# Editing a nanobody against a Clostridium cupin

A histidine, set just after two prolines in a loop, marks the site on this target, the Cupin 2 conserved barrel domain protein from Clostridium. The binder is a nanobody, numbered sequentially along its chain. All structures and binding outcomes here are computed predictions, not measurements.

Target: MQLVRISDHQVYSDDRFVKKDMINEEKALMFMLNLKPGQEIPPHTHGERGLIIYVVSGSGTLSVSNKTEKIAVGDAIYCSGNELFSMKNTSEGNLSCFASLTK

Starting nanobody: QVQLQESGGGLVQPGGSLRLSCAASGDISKLYNYGWYRQSPGKQRELVATIDSDGGTGHVYSVKGRFTISRENAKNAWYLQMNSLKPEDTGVYYCHAFDEDYATSWGQGTQVTVSS

This is the structural model for those sequences.
């Protein structure tokens, strides 16, 4: 069993968004995506792995395969590995998401 | 650091084809994602296509079916095959890459002009 405290991994930087690794297993990668206002994750795919995102705090905008959604605390999103994913903190506060890449 | 160099741009008639190439050099061992962006005059730079380290690709809707991104691991290079070119495809094309930590690199750009 591996236990992590999400609140210990909500770390931000002025230079760029922070990807904070938590658990790295062959079948599941678990990490935090932490964005100050205006920071963004560029569009990309994840190969064989599906992406799960849960918004822990804050709000922003997420795009998958030309579909854009506003996201806020409590939202959960799944993207298949072949879908084009991006995310931007379009709010005035910090955005923090739990993320997992599974296969 | 990582240096990216585009080639293959030029002038082409509508309906024609071009193949862009990007060569990477420097500290390239951790590159994770590879792509092409373009910028039309007076507009922001926009994504065209990406390819990941597993060979999975993504294309924006406006180029899907006409453009194909591919990557050649042994040469640290990736390509954009552009078919059925339209005047609206005119712009400066930039290659783009980022590593596992999302550190990003850009090329200097290559001009593509589609005109009759």
């Amino acid at each position: 069993m591996q236990l992590v405290r999400i609140s210990d991994h909500q770390v931000y930087s002025d230079d760029r968004f922070v990807k904070k690794d938590m658990i790295n297993e062959e079948k599941a990668l678990m990490f935090m995506l932490n964005l100050k206002p205006g920071q963004e994750i560029p569009p990309h795919t994840h190969g064989e792995r599906g992406l799960i995102i849960y918004v822990v705090s804050g709000s922003g905008t997420l795009s998958v395969s030309n579909k854009t959604e506003k996201i806020a605390v409590g939202d959960a999103i799944y993207c298949s590995g072949n879908e084009l994913f991006s995310m931007k903190n379009t709010s005035e506060g910090n955005l923090s998401c739990f993320a997992s890449l599974t296969k | 650091q990582v240096q990216l160099q585009e080639s293959g741009g030029g002038l082409v008639q509508p309906g024609g084809s071009l193949r862009l190439s990007c060569a990477a050099s420097g500290d390239i061992s951790k590159l994770y994602n590879y792509g092409w962006y373009r910028q039309s005059p007076g507009k922001q730079r926009e994504l065209v296509a990406t390819i990941d380290s597993d060979g999975g690709t993504g294309h924006v809707y406006s180029v899907k079916g006409r453009f194909t991104i591919s990557r050649e691991n042994a040469k640290n290079a990736w390509y954009l095959q552009m078919n059925s070119l339209k005047p609206e495809d005119t712009g400066v094309y930039y290659c783009h890459a980022f590593d596992e930590d999302y550190a990003t690199s850009w090329g200097q750009g290559t001009q593509v002009t589609v005109s009759s």

Each trial edits the template, meaning the best design so far, and is compared with it.

## Trial 1: Y102L

The binder's CDR3 residue Tyr102 rests against the target's Phe17, Lys19, Ile41 and His44, hydrogen-bonding to His44 and, through its backbone, to Arg16. Is Y102L a good idea for binding?

Result: Bad idea; predicted binding drops. No reliable pose emerges. This template may depend on the ring's broad contact.

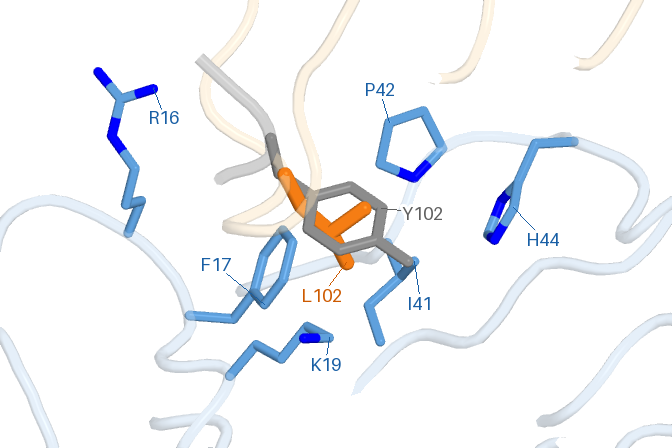
Y102L beside target Arg16, Phe17, Lys19 and His44, with the old side chain gray, the new orange and target residues blue. Here and below, any dashes link polar atoms that lie close in one sampled model; some don't hold up in repeat predictions, and the text doesn't count them.

## Trial 2: F98L

Phe98, in CDR3, lies against target Pro42 and His44. Is F98L a gain-of-binding variant?

Result: No, predicted binding is about level, and the template stays. Leucine keeps both contacts, apparently substituting adequately for the ring. Binder Tyr32 gains contact with target His46, and Tyr102 with target Leu33.

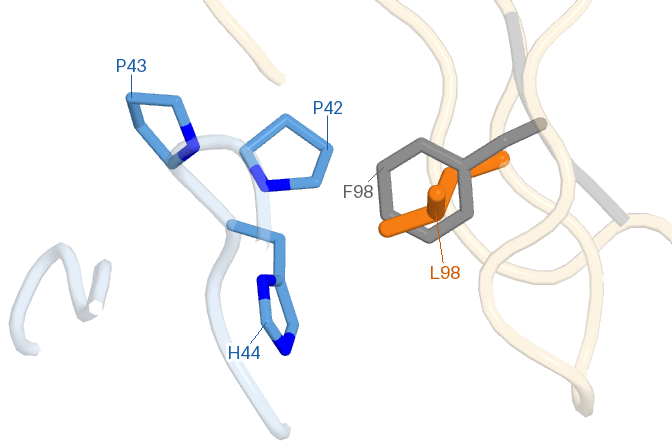
F98L with target Pro42, Pro43 and His44.

## Trial 3: Y102E

Is binding preserved, improved or reduced when Y102E replaces the ring lying against target Phe17 and Ile41?

Result: Reduced, in the prediction, with no dependable pose. A charge probably suits these nonpolar neighbors poorly, despite target Lys19 nearby.

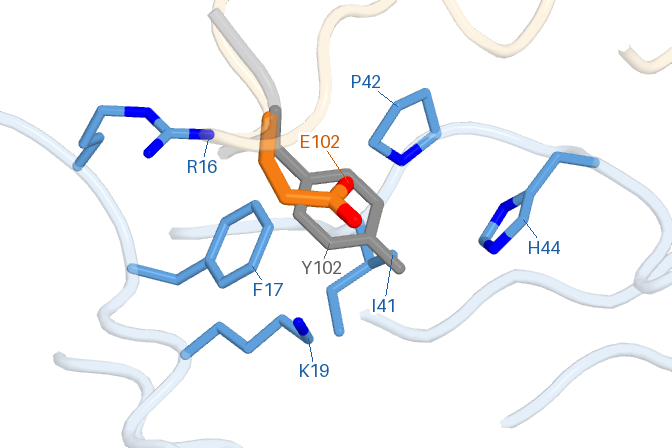
Y102E laid onto the earlier pose, near target Phe17, Lys19 and Ile41.

## Trial 4: Y102D

Y102D swaps the same ring for a shorter acid. Should it go into affinity maturation?

Result: No; it is predicted to undermine binding. The pose is again uncertain, and aspartate likely offers too little nonpolar surface.

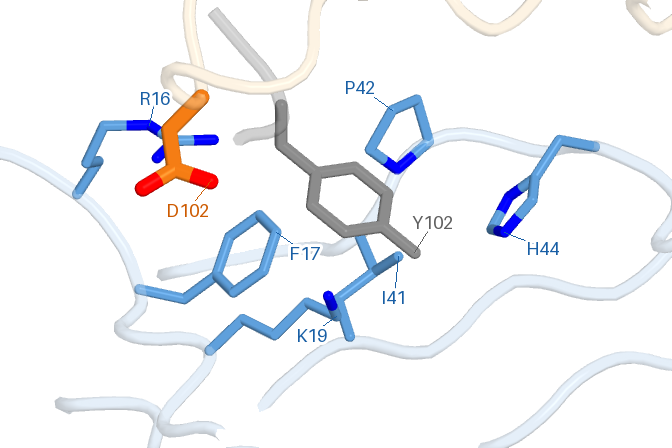
Y102D laid onto the earlier pose, near target Phe17, Ile41 and His44.

## Trial 5: N33Y

Asn33, in CDR1, touches target His44. Does N33Y improve complementarity?

Result: No, modelled binding worsens. No convincing pose is found, so crowding by the larger ring is only a guess.

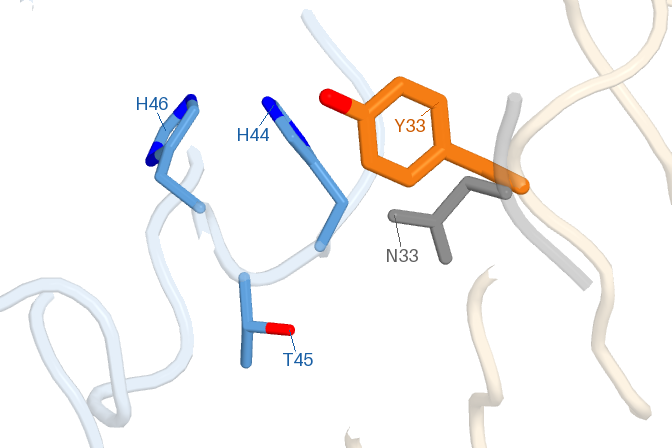
N33Y with target His44, Thr45 and His46.

## Trial 6: F98L/A103W/T104E

In CDR3, Phe98 contacts target Pro42 and His44, Ala103 grazes Arg16, and Thr104 has no lasting contact. Is F98L/A103W/T104E a good idea?

Result: Good idea; predicted affinity rises sharply, and this becomes the template. Leu98 keeps both contacts, Trp103 lies against target Arg16, and Glu104 reaches Pro42. Binder Tyr102 also gains target Leu33. The added surface plausibly helps, but F98L alone was neutral, and no single edit can take the credit.

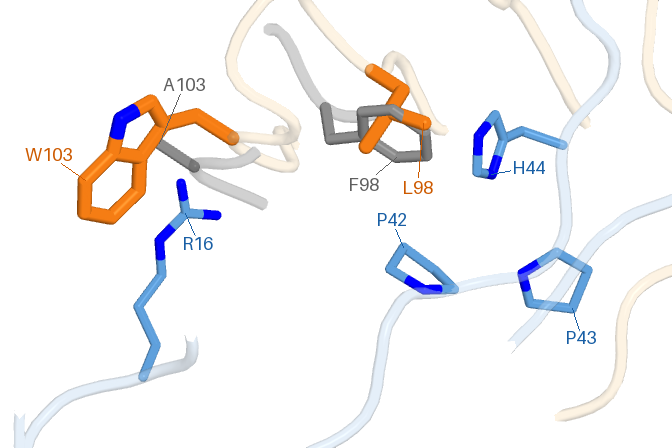
F98L and A103W with target Arg16, Pro42 and His44.

## Trial 7: G56V

Gly56, in CDR2, only brushes target Thr45. Does G56V count as a gain-of-binding variant?

Result: No, computed binding is roughly neutral, so glycine stays. Valine meets target Thr45, Gly47 and Asn82, but these contacts seem to add little.

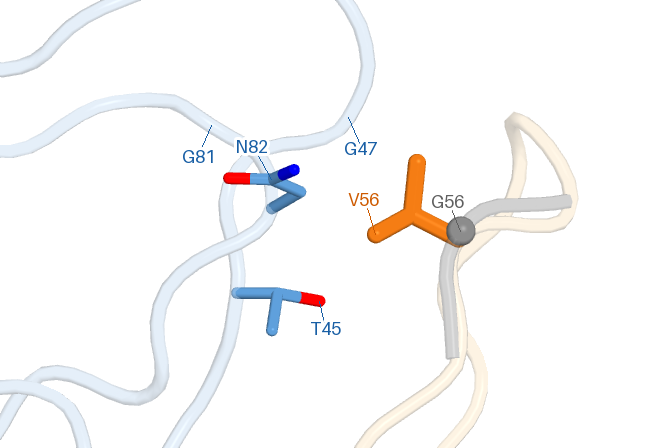
G56V with target Thr45, Gly47 and Asn82.

## Trial 8: D52N

Asp52, in CDR2, hydrogen-bonds to target Thr45 and the Gly47 backbone. Does D52N preserve, improve or reduce binding?

Result: Predicted binding improves, and the template takes the edit. Asn52 bonds to the target's Thr45 backbone and fits against Thr45, His46 and Gly47, though binder Asp54 loses a bond to the target's Glu48 backbone. An amide can donate hydrogen bonds and carries no charge, which probably suits this loop.

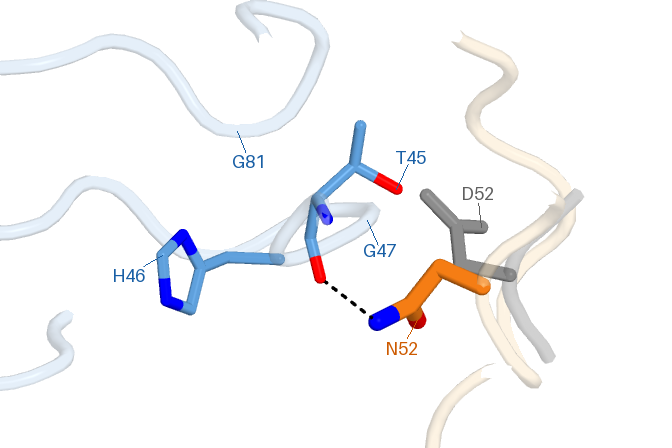
D52N with target Thr45, His46 and Gly47.

## Trial 9: N33D/D54G/G56S

Binder Asn33 touches target His44 and bonds to the Thr45 backbone. In CDR2, Asp54 meets target Gly47 and the like-charged Glu48, while Gly56's backbone now bonds to Thr45. Should N33D/D54G/G56S advance to affinity maturation?

Result: No; predicted binding falls steeply. Asp33 keeps His44 but loses the bond, Gly54 loses steady contact, and Ser56 only skims the surface. Binder Asn52 also loses its bond to the Thr45 backbone. A disrupted bond network is a likely cause, though blame cannot be apportioned.

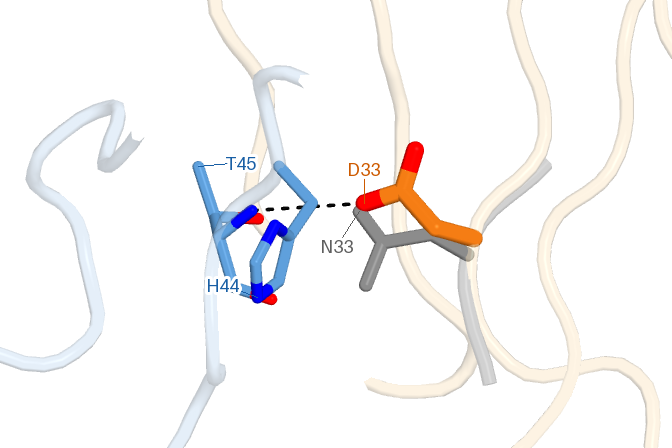
N33D with target His44 and Thr45.

## Trial 10: L98F

Leu98 sits against target Pro42 and His44. Does restoring the ring with L98F improve complementarity?

Result: No, modelled binding is much worse. Both contacts remain, but binder Asp101 loses a salt bridge to target Lys19, and Tyr102 loses target Leu33. Since the two side chains tied earlier, the ring may fit poorly only alongside the later edits.

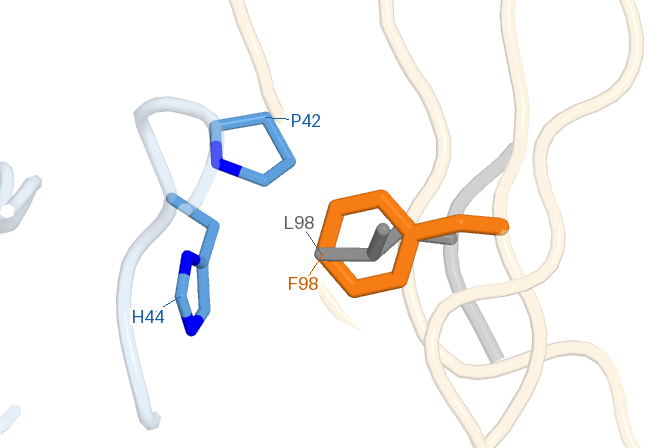
L98F with target Pro42 and His44.

## Trial 11: N52I/G58T/D101Y

Binder Asn52 bonds to the target's Thr45 backbone, and Gly58 in CDR2 grazes Thr45. Asp101 in CDR3 pairs with target Lys19, close to Asp21. Is N52I/G58T/D101Y a good idea?

Result: Bad idea; expected affinity drops heavily. Ile52 keeps the packing without the bond, and Thr58 makes only glancing contact. Tyr101 touches target Lys19 and bonds to Asp21, but the salt bridge is gone. Either polar loss could matter.

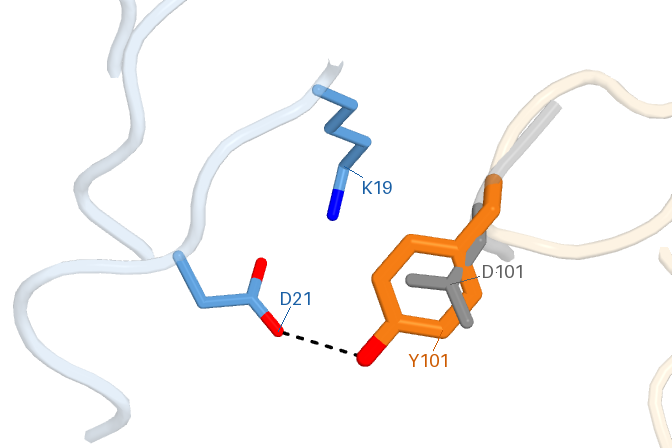
D101Y with target Lys19 and Asp21.

## Trial 12: Y32H/G56D/T57I

Tyr32, in CDR1, leans on target His46. In CDR2, Gly56's backbone bonds to target Thr45, and Thr57 brushes Thr45 and Asn82. Is Y32H/G56D/T57I a gain-of-binding variant?

Result: No, it shows a large predicted loss. His32 keeps His46, Asp56 trades the bond for contact with Asn82, and Ile57 has no steady partner. Binder Asn52 again loses its bond to the Thr45 backbone, a possible cause that no single edit can be tied to.

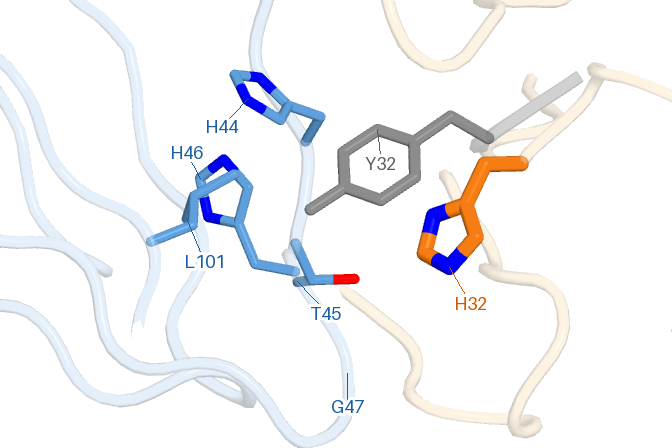
Y32H with target His44, Thr45 and His46.

## Trial 13: Y102L

Tyr102 now contacts target Phe17, Lys19, Leu33, Ile41 and His44, bonding to His44 and Arg16. Is binding preserved, improved or reduced by Y102L in this template?

Result: Improved, by prediction, and this becomes the template. Leucine keeps Phe17, Lys19, His44 and the backbone bond to Arg16, giving up the rest. Contacts alone do not explain the gain. The same edit hurt in trial 1, so the intervening changes may have made the ring dispensable.

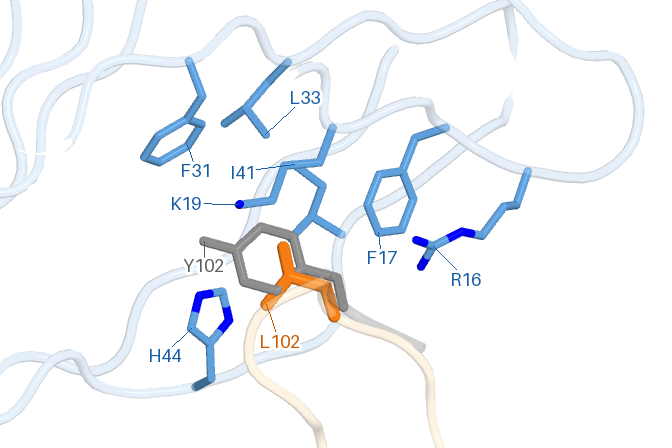
Y102L with target Arg16, Phe17, Lys19, Leu33, Ile41 and His44.

## Trial 14: L98D

L98D puts an acid where leucine meets target Pro42 and His44. Does it belong in affinity maturation?

Result: No; it is predicted to weaken binding severely, and no trustworthy pose remains. Covering a charge with these rings is probably costly.

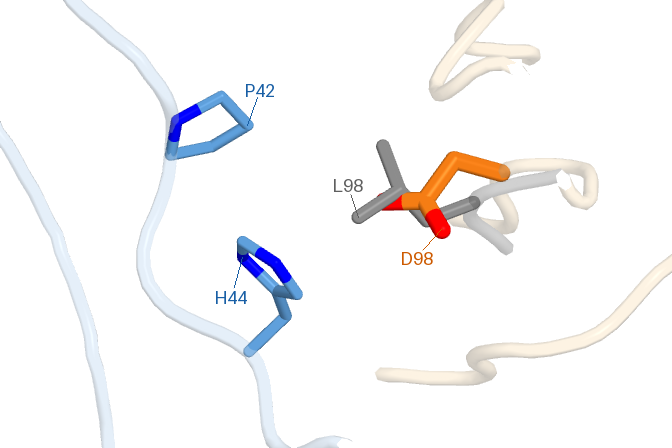
L98D with target Pro42 and His44.

## Trial 15: E104V

Glu104 rests on target Pro42. Does E104V improve complementarity?

Result: No, computed binding worsens greatly. Valine still touches Pro42, while binder Leu102 loses target Lys19. Glutamate's length or charge may help position CDR3, but the contacts hardly explain so large a drop.

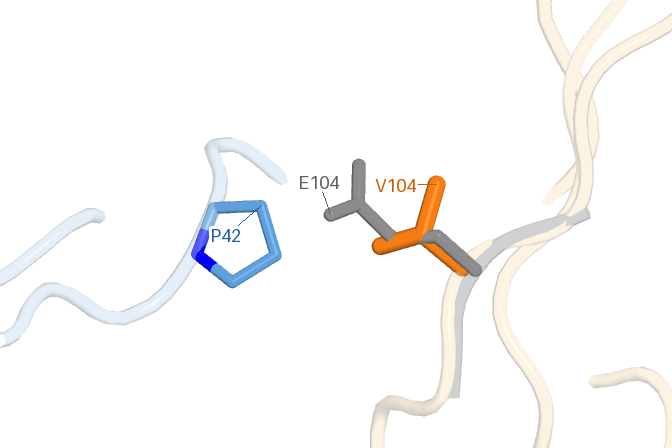
E104V with target Pro42.

## Trial 16: G58P

Binder Gly58 has no persistent target contact. Is G58P a good or bad idea?

Result: Neither, really. Predicted binding holds about steady, and glycine stays. Proline makes no steady contact either, which probably explains the tolerance.

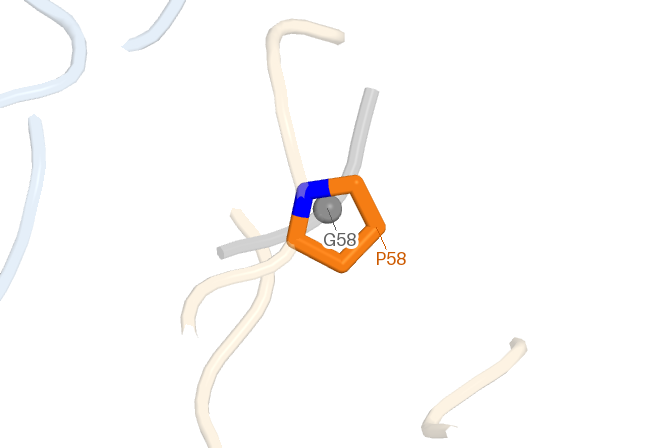
G58P, with no target residue close enough to draw.

## Trial 17: N52S

Asn52 bonds to the target's Thr45 backbone and lies along Thr45, His46 and Gly47. Should N52S be considered a gain-of-binding variant?

Result: No, it loses predicted binding. Serine bonds to the Gly47 backbone instead and gives up the packing, though binder Gly56 gains a bond to Thr45. Serine is probably too short to do both of asparagine's jobs.

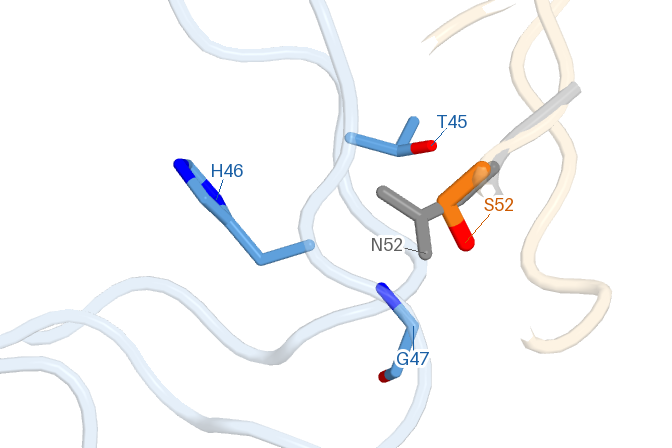
N52S with target Thr45, His46 and Gly47.

## Trial 18: L98R

L98R replaces the leucine against target Pro42 and His44 with a long, positive side chain. Is binding preserved, improved or reduced?

Result: Greatly reduced, the model predicts, with no credible pose. Both charges fare badly here, suggesting a need for nonpolar contact.

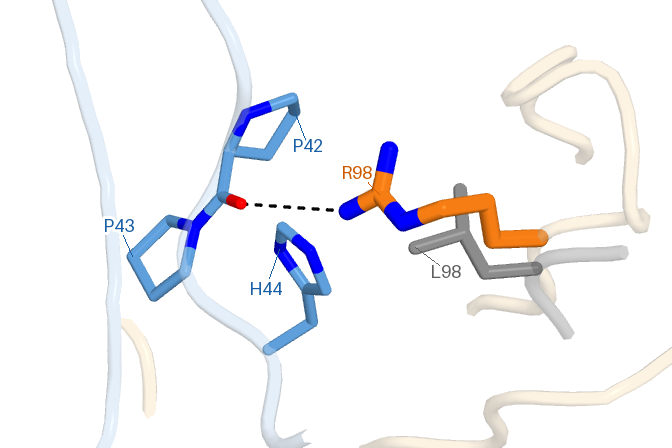
L98R with target Pro42, Pro43 and His44.

## What the target wants

The best design comes from trial 13 and carries D52N/F98L/Y102L/A103W/T104E. Its interface is confidently modelled, and its predicted binding is far better than the start's.

Final nanobody: QVQLQESGGGLVQPGGSLRLSCAASGDISKLYNYGWYRQSPGKQRELVATINSDGGTGHVYSVKGRFTISRENAKNAWYLQMNSLKPEDTGVYYCHALDEDLWESWGQGTQVTVSS

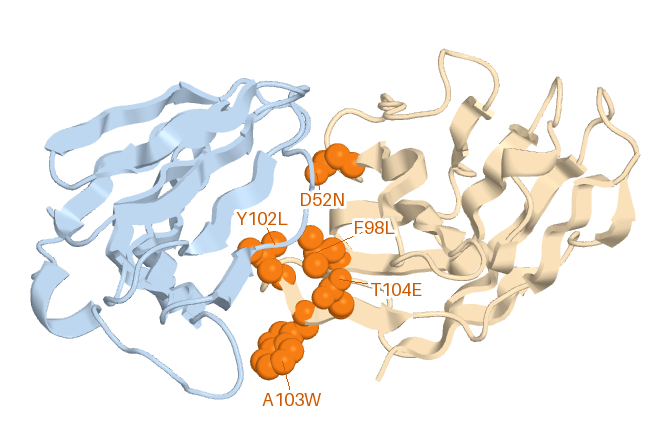
The final complex, target pale blue and binder pale orange, with side chains that differ from the start as orange spheres.

Around target His44, the predictions favor nonpolar side chains at binder positions 98 and 102. Leucine is preferred at both, but only once other edits are in place. Along target Thr45 to Gly47, they favor asparagine at 52, which both packs and bonds to the backbone. Beside target Pro42, they favor glutamate over valine at 104.

The favored design also places Asn33 against the target's His44 and Thr45, Tyr32 on His46, Trp103 on Arg16, Asp101 opposite Lys19, and framework Leu47 on Pro43 and Leu84, though their individual contributions are unresolved. Positions 56 and 58 each tolerate a substitution without clear gain.

The predictions argue against charge or a restored ring at 98, acids at 102, tyrosine at 33, serine at 52, and combinations that break Asn52's bond to the target's Thr45 backbone.